# Reshaping a nanobody against a glutaredoxin domain

The surface this nanobody covers belongs to a glutaredoxin domain-containing protein from Floricoccus tropicus. It is built from helices and loops, and it mixes hydrophobic side chains with polar and positively charged ones.

Target sequence: MQQVTIYTKSNCQPCKILKKHLTSKGIEFQELSIFDYIDELKEAGFRSAPVIKIDDEMFTGLDMNKLKTLLH

Starting nanobody: EVQLVESGGGLVQPGGSLRLSCAASGFTISSYIMAWFRQAPGKEREGVSGIEVGDGDTYYADSVKGRFTISSDNAKNTVYLQMNSLRPEDTAVYYCARLEGWLDIASPDSEDNYWGKGTLVTVSS

This is the structural model for those sequences.
Amino acid sequence: MQQVTIYTKSNCQPCKILKKHLTSKGIEFQELSIFDYIDELKEAGFRSAPVIKIDDEMFTGLDMNKLKTLLH
Amino acid sequence: EVQLVESGGGLVQPGGSLRLSCAASGFTISSYIMAWFRQAPGKEREGVSGIEVGDGDTYYADSVKGRFTISSDNAKNTVYLQMNSLRPEDTAVYYCARLEGWLDIASPDSEDNYWGKGTLVTVSS
Repeated sequence: MQQVTIYTKSNCQPCKILKKHLTSKGIEFQELSIFDYIDELKEAGFRSAPVIKIDDEMFTGLDMNKLKTLLH
Repeated sequence: EVQLVESGGGLVQPGGSLRLSCAASGFTISSYIMAWFRQAPGKEREGVSGIEVGDGDTYYADSVKGRFTISSDNAKNTVYLQMNSLRPEDTAVYYCARLEGWLDIASPDSEDNYWGKGTLVTVSS
């Protein structure tokens, strides 16, 4: 049972792509705004939306190869 | 060559207002995230507000929300910060920046962001 959280913003085409991918695979996820988590996300090394967190690890939300290896 | 020139700083009493300007050259602001940072003496530089000029998305730090308004004039290639209801804790050097990503507003130390020289705002009786 994986916990999936995505951090997105408005007017973000890569965010839409990420959400469509997760939905098409039937993966449930929590969606949060990057603007509510700016300090945490920047400290983790990210510069822009989207960011995806799977369990305790965060990744850029457009690394589809990594997503395939981490999502069941 | 990218340049950002701030203006409009000065001495103002508590409760007063100032409007800062950031004139950009060497690029067109409409394709970028433009932001205001500030640094008070002895403190780290902090993000105040940002605007993604092309889509109109804005961000405000909690400490300024409701008091400050960021805007742009694309014809003048200029970004503004309207500062109302000023408080002594707003005293700082204010910097204009062009950011590569929204999350750079949390930390101003990025190597590929661009900065102005700053303009001093002093809020005191």

Numbering runs sequentially along each chain and follows no antibody scheme. Every target residue discussed is numbered below 50, and every binder residue above 50. The binder's CDR2 loop starts beside target Lys9, Asn11 and Phe35, while its CDR3 loop covers the helical residues from Ile34 to Lys42 and the loop around Arg47.

All structures and outcomes here come from computation, and none was measured in the laboratory. Each trial mutates the template, meaning the best design so far, and is judged against it.

## Trial 1

The pair p.Glu100Pro/p.Leu103Phe alters CDR3. Binder Glu100 rests against target Arg47, while Leu103 nestles among Ile34, Ile38, Leu41, Lys42, Phe46, Arg47 and Ser48, its backbone hydrogen-bonded to that of Arg47.

Together the mutations are predicted to diminish binding, and both are dropped. The new residues keep the same partners, so the contacts do not explain the loss. A bulkier ring, a stiffer backbone or the missing negative charge could each contribute.

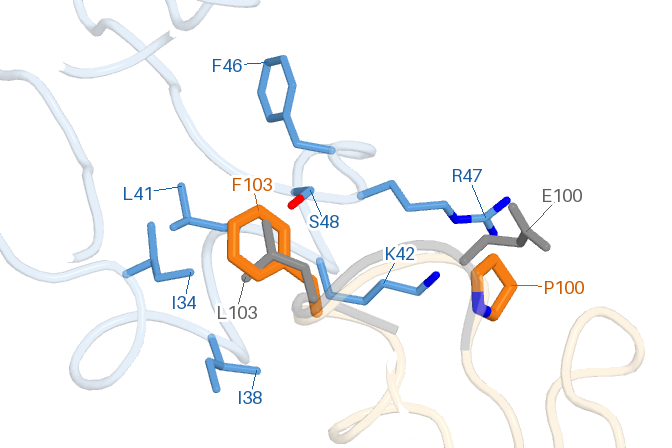
The p.Glu100Pro/p.Leu103Phe sites, with old side chains in gray, new ones in orange and target residues, including Ile38, Leu41 and Arg47, in blue. Throughout, dashed lines are the polar contacts of just the one model drawn; the text follows the consensus of the predictions, so the two can differ.

## Trial 2

In CDR2, p.Tyr59Leu replaces an aromatic ring that lies against target Phe35 and Ile38.

Predicted binding diminishes sharply, so Tyr59 stays. The variant cannot be placed reliably on the target. Leucine is hydrophobic but branched, and a flat ring may fit better beside Phe35.

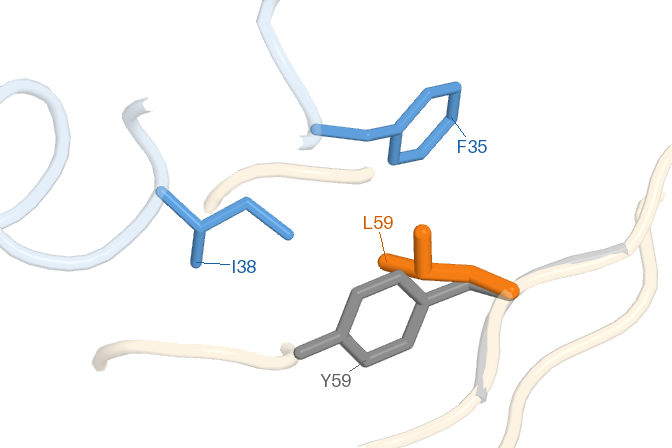
The p.Tyr59Leu variant laid onto the template's pose, beside target Phe35 and Ile38.

## Trial 3

Two negative charges disappear with p.Asp109Asn/p.Asp112Asn. Binder Asp109 has no consistent partner, whereas Asp112 forms a salt bridge with target Arg47.

The pair is predicted to diminish binding greatly and is discarded. Asn109 hydrogen-bonds to target Lys42, but Asn112 loses hold of Arg47, and the binder shifts, breaking the salt bridges from Glu52 and Asp55 to Lys9. Weaker attraction to this basic surface is a plausible cause.

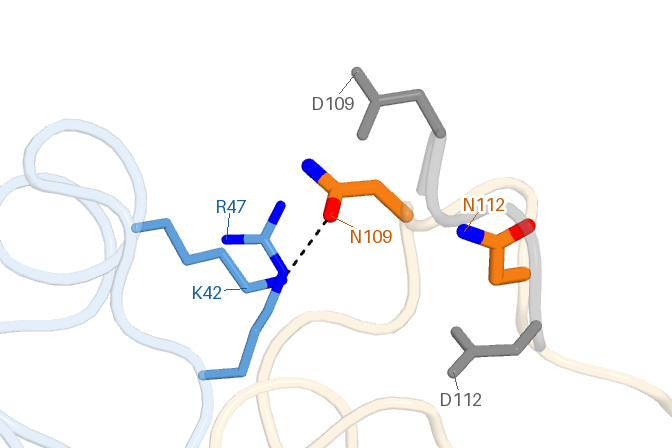
The p.Asp109Asn/p.Asp112Asn sites with target Lys42 and Arg47.

## Trial 4

With p.Ala106Leu/p.Ser107Asn, two small CDR3 residues grow. Both touch target Lys42, and Ala106 also meets Ile38.

Modelled binding diminishes, leaving the template as it is. Leu106 reaches Phe35 and Ile38, while Asn107 touches Ile38 and bonds to Lys42 through its backbone. CDR2 gains contacts too, but loses two salt bridges to target Lys9. The exchange seems unfavorable, though neither mutation can be singled out.

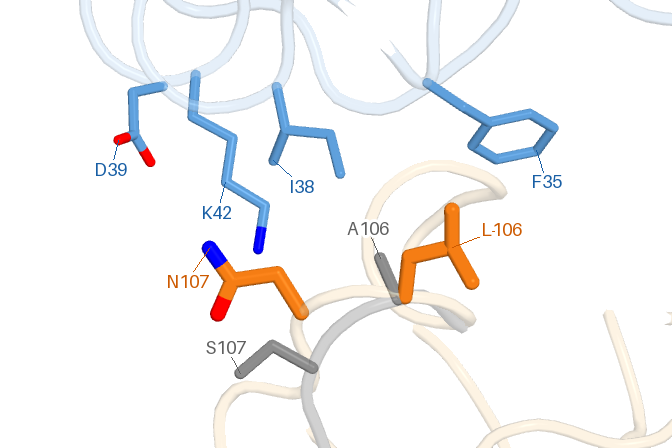
The p.Ala106Leu/p.Ser107Asn sites near target Phe35, Ile38 and Lys42, with the old binder laid onto the new pose.

## Trial 5

The mutation p.Leu103Val shortens the side chain that sits among target Ile34, Ile38, Leu41 and their neighbors.

Removing this one carbon is predicted to diminish binding severely, and Leu103 is retained. No dependable pose emerges. Valine branches close to the backbone and probably cannot fill the hydrophobic pocket as leucine does.

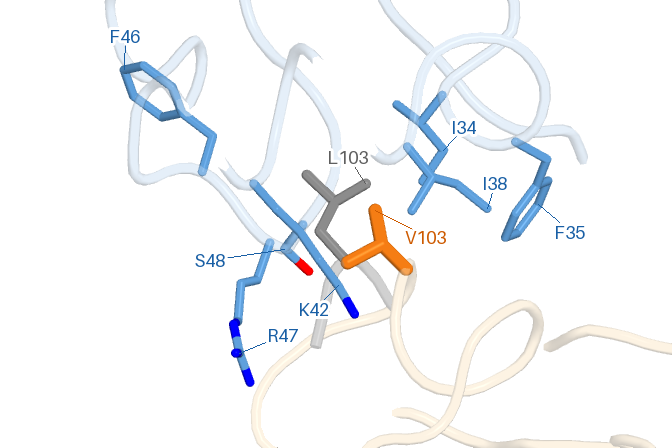
The p.Leu103Val site among target Ile34, Ile38, Lys42 and Phe46.

## Trial 6

Back in CDR2, p.Asp57Gln puts a longer, neutral amide in place of an acid that forms a salt bridge with target Lys9 and a hydrogen bond with Asn11.

The change is predicted to boost binding, and Gln57 enters the template. It now leans on target Phe35, while binder Leu103 loses touch with Ile34. These contacts do not readily explain the gain, but they suggest that a salt bridge can be dispensable.

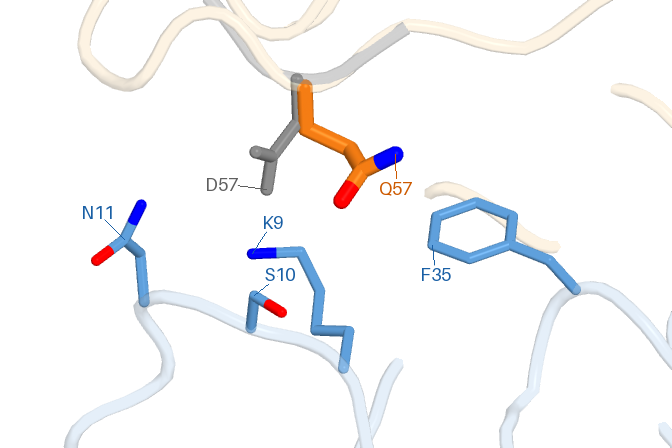
The p.Asp57Gln site with target Lys9, Asn11 and Phe35.

## Trial 7

Both loops change in p.Tyr59His/p.Ala106Ile. Binder Tyr59 contacts target Phe35 and Ile38, and Ala106 contacts Ile38 and Lys42.

A boost in binding is predicted, and both mutations are carried forward. His59 keeps a ring against Phe35, and Ile106 covers Phe35 and Ile38. The binder shifts: Gln57 meets target Cys12 and Pro14, and the Thr58 backbone bonds to Lys9, which loses its salt bridges to Glu52 and Asp55. Fuller hydrophobic coverage may help, but the credit belongs to the pair.

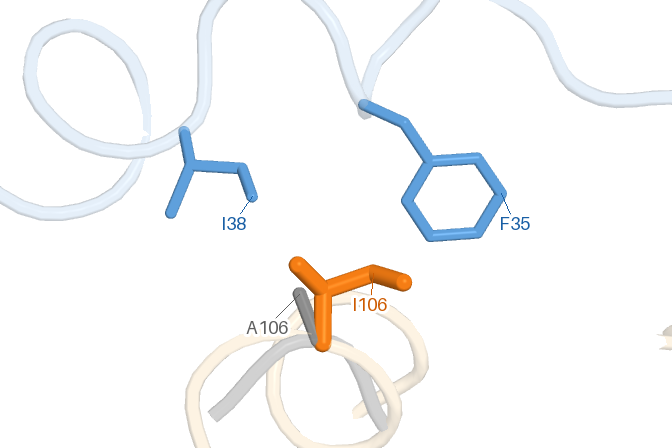
The p.Ala106Ile site against target Phe35 and Ile38, with the old binder laid onto the new pose.

## Trial 8

The pair p.Gln57Asp/p.Ser107Ala restores an acid and removes a hydroxyl. Gln57 lies on target Cys12 and Pro14, and Ser107 hydrogen-bonds to Lys42 through both backbone and side chain.

Predicted binding is essentially unchanged, so the template stands. Asp57 touches target Asn11, Cys12 and Gln13 and bonds to the Gln13 backbone. Ala107 keeps only the backbone bond, and binder Thr58 loses one to Asn11. Gains and losses may roughly cancel.

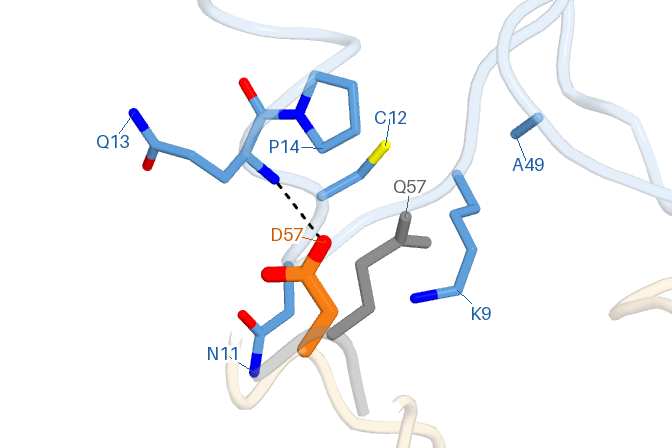
The p.Gln57Asp site with target Asn11, Cys12, Gln13 and Pro14.

## Trial 9

In p.Asp104Ser, a small neutral residue replaces a CDR3 acid that is salt-bridged to target Arg47.

This is expected to diminish binding substantially and is not adopted. The variant has no trustworthy placement, presumably because a hydroxyl cannot stand in for a carboxylate opposite arginine.

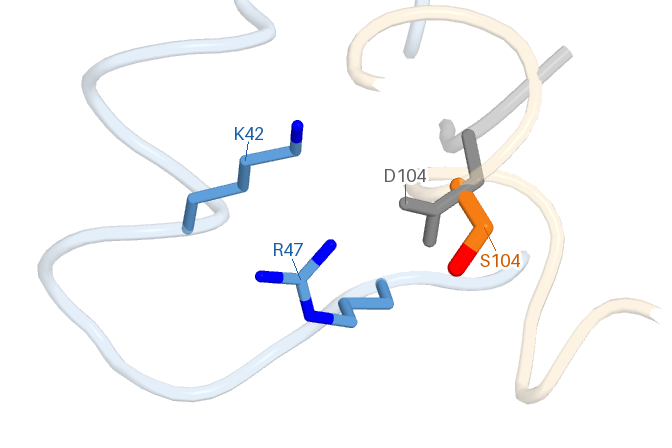
The p.Asp104Ser variant laid onto the template's pose, near target Lys42 and Arg47.

## Trial 10

The mutations p.Trp102Met/p.Ile105Pro lie on either side of binder Leu103. Trp102 touches target Lys9 and Ser48 and makes backbone hydrogen bonds to Arg47 and Ser48, while Ile105 rests on Phe35.

Computed binding diminishes steeply, and neither is kept. The pose becomes uncertain. Losing the broad indole surface could be responsible, as could proline's restriction of the loop backbone.

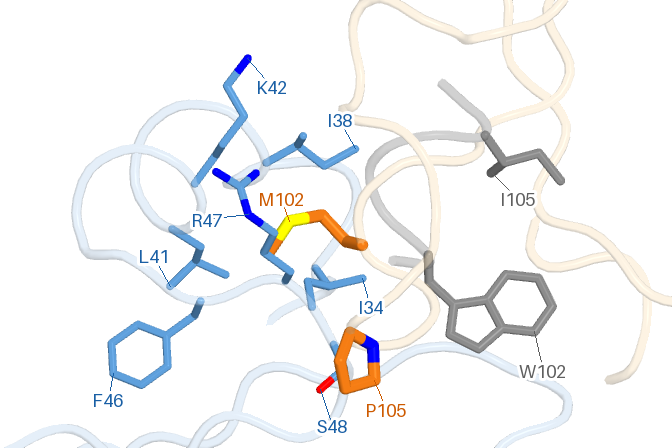
The p.Trp102Met/p.Ile105Pro sites with target Ile38, Arg47 and Ser48.

## Trial 11

Next, p.Ile106Lys/p.Ser107Asn introduces a positive charge and an amide. Ile106 covers target Phe35 and Ile38, and Ser107 bonds twice to Lys42.

The prediction is for greatly diminished binding, so the template holds. Lys106 keeps Ile38 and gains a salt bridge to target Asp39 but leaves Phe35, and Asn107 retains only the backbone bond. The binder shifts, returning CDR2 toward its starting contacts. The new salt bridges apparently cannot repay what is lost.

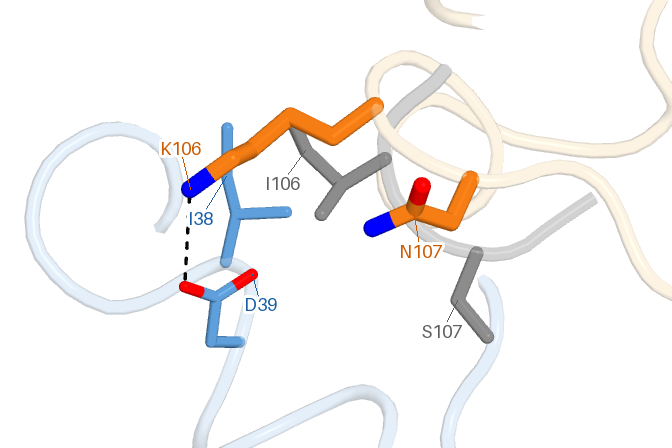
The p.Ile106Lys/p.Ser107Asn sites near target Ile38 and Asp39, with the old binder laid onto the new pose.

## Trial 12

The mutation p.Gly56Ser adds a side chain at a CDR2 position with no lasting target contact.

It is predicted to boost binding and joins the template. Ser56 lies against target Gln13, and their backbones share a hydrogen bond. Serine is less flexible than glycine, so it may steady the loop in a shape suited to that bond.

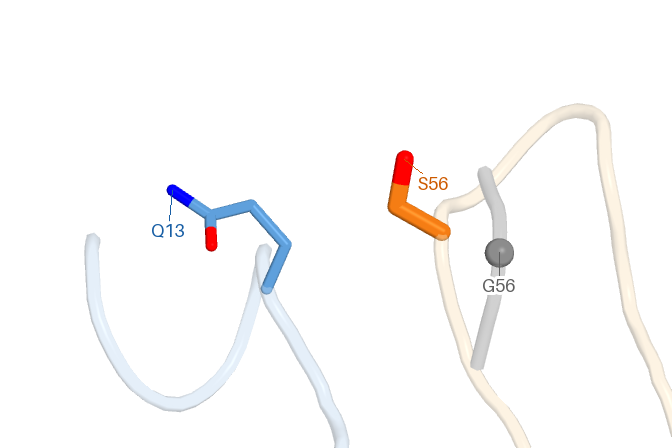
The p.Gly56Ser site beside target Gln13.

## Trial 13

With p.Asp104Asn, the binder's salt-bridge partner for target Arg47 keeps its size but loses its charge.

Predicted binding diminishes markedly, and Asp104 remains. Asn104 only grazes target Lys42, while binder Glu100 loses its packing against Arg47 and Ser107 loses a bond to Lys42. Because asparagine so resembles aspartate in shape, charge is the likely requirement.

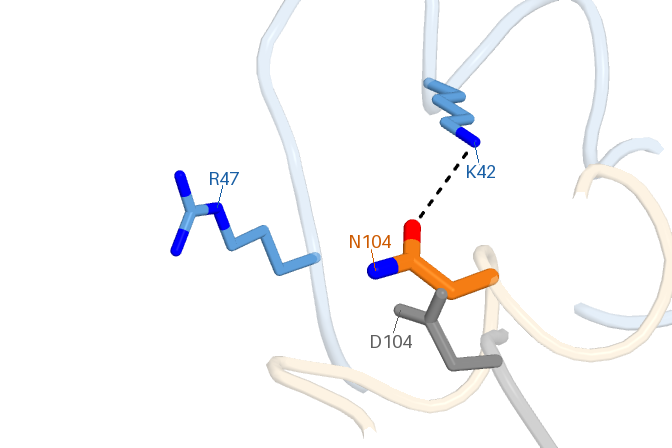
The p.Asp104Asn site with target Lys42 and Arg47.

## Trial 14

At the edge of the interface, p.Ser110Glu places an acid where serine just brushes target Arg47.

The mutation is predicted to diminish binding strongly and is set aside. Glu110 finds no stable partner. Binder Asp104 and Asp112 gain salt bridges, but Ser107 and Asp109 lose bonds to target Lys42, and Gln57 loses one to Ala49. Another charge may disturb an already acidic loop.

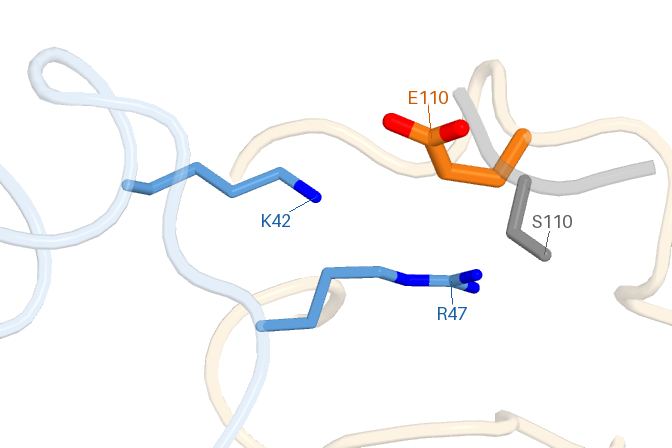
The p.Ser110Glu site near target Lys42 and Arg47, with the old binder laid onto the new pose.

## Trial 15

Here p.Gln57Asp is made alone, in a template containing Ser56. Gln57 touches target Cys12 and Pro14 and hydrogen-bonds to Lys9 and the Ala49 backbone.

Binding is predicted to diminish, so glutamine stays. Asp57 makes the same contacts as in trial 8, bonding to the target Gln13 backbone, while Ser56 loses Gln13 and Asp55 loses Pro14. Aspartate may displace Ser56, a cost it could not incur in trial 8, although that trial also changed position 107.

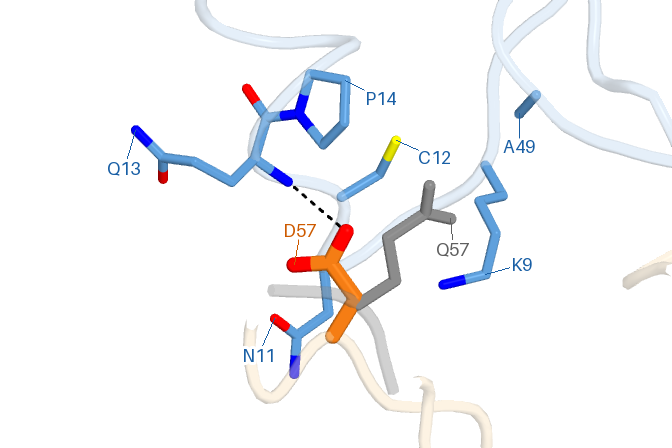
The p.Gln57Asp site among target Lys9, Gln13, Pro14 and Ala49.

## Trial 16

The mutation p.Ser110Gly removes the side chain from a residue in glancing contact with target Arg47.

Modelled binding stays about level, and the template keeps serine. Gly110 skims Arg47 in the same way. The hydroxyl seems to matter little, so the loss in trial 14 probably comes from adding glutamate.

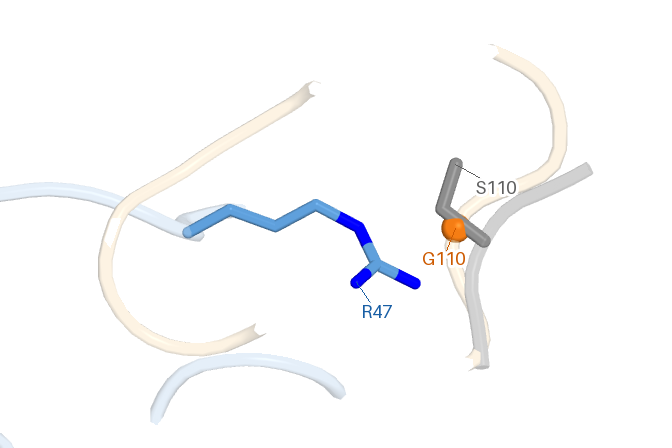
The p.Ser110Gly site beside target Arg47.

## Trial 17

Now p.Leu103Phe is tried by itself. Leu103 contacts target Ile34, Phe35, Ile38, Leu41, Lys42 and Arg47, sharing a backbone hydrogen bond with the last.

The larger residue is predicted to diminish binding drastically and is rejected. No convincing pose is found. Taken with the valine result, this suggests a pocket that selects for size and shape as well as hydrophobicity.

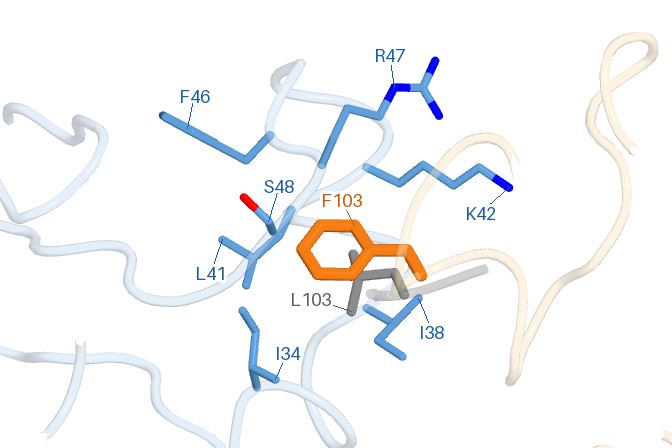
The p.Leu103Phe site among target Ile34, Ile38, Leu41 and Arg47.

## Trial 18

In p.Gly101Glu, a long acidic side chain appears where glycine lightly touches target Arg47 and Ser48.

Expected binding is much diminished, and Gly101 is preserved. The variant cannot be positioned with confidence. There may be no room for glutamate, or the loop may need a backbone conformation that favors glycine.

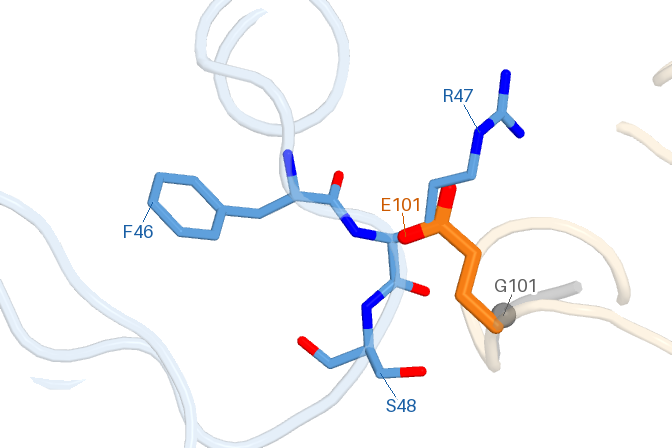
The p.Gly101Glu variant laid onto the template's pose, near target Phe46, Arg47 and Ser48.

## Trial 19

The mutation p.Asp104Lys reverses the charge of the acid paired with target Arg47.

It is predicted to diminish binding heavily, and the template is unchanged. No reliable pose results. Lysine would forfeit the salt bridge and probably repel Arg47 and Lys42, consistent with the need for negative charge inferred from serine and asparagine.

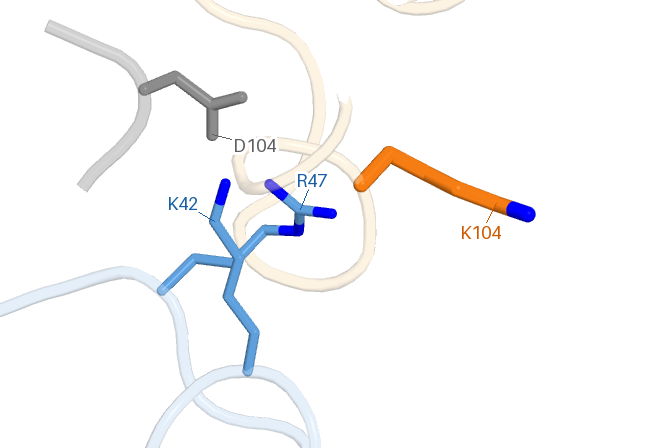
The p.Asp104Lys variant laid onto the template's pose, beside target Lys42 and Arg47.

## The resulting design

The best design is the template established in trial 12, carrying p.Gly56Ser/p.Asp57Gln/p.Tyr59His/p.Ala106Ile. Together these mutations are predicted to boost binding greatly over the start, and the interface is modelled with confidence.

Final sequence: EVQLVESGGGLVQPGGSLRLSCAASGFTISSYIMAWFRQAPGKEREGVSGIEVGDSQTHYADSVKGRFTISSDNAKNTVYLQMNSLRPEDTAVYYCARLEGWLDIISPDSEDNYWGKGTLVTVSS

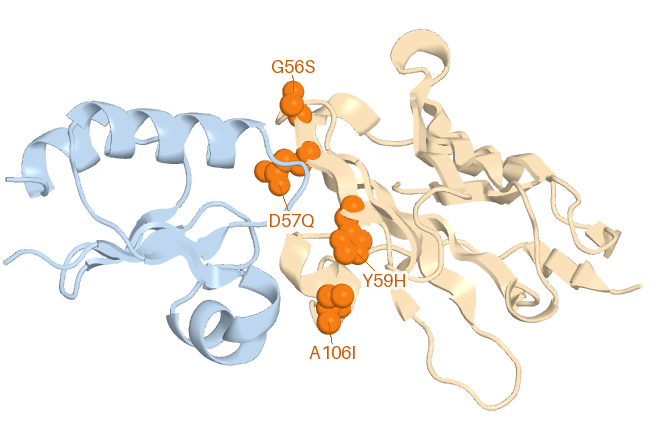
The whole final complex, with the target in pale blue, the binder in pale orange and side chains that differ from the start as orange spheres.

## What this target wants from a binder

The predictions favor a closely fitted hydrophobic center in CDR3. Leucine suits position 103, in the pocket by target Ile34, Ile38 and Leu41, better than valine or phenylalanine. Trp102 lies against target Lys9 and Ser48, Ile105 against Phe35, and Ile106 against Phe35 and Ile38, although these three are tested only in paired mutations.

Around that center, the predictions favor precisely placed negative charge. Asp104 opposite target Arg47 is the clearest case. In the final model Glu100 also pairs with Arg47, and Asp109 with both Lys42 and Arg47. In CDR2, neutral polar Ser56 and Gln57 are preferred along the target stretch from Lys9 to Pro14, supported by backbone bonds from Thr58, and a flat ring appears to suit position 59 beside Phe35.

The changes to avoid, by the same predictions, are neutralizing or reversing Asp104, resizing Leu103, putting leucine at 59, and adding glutamate at 101 or 110 merely because an arginine is near. A new contact is best judged together with whatever the rest of the interface gives up to make it.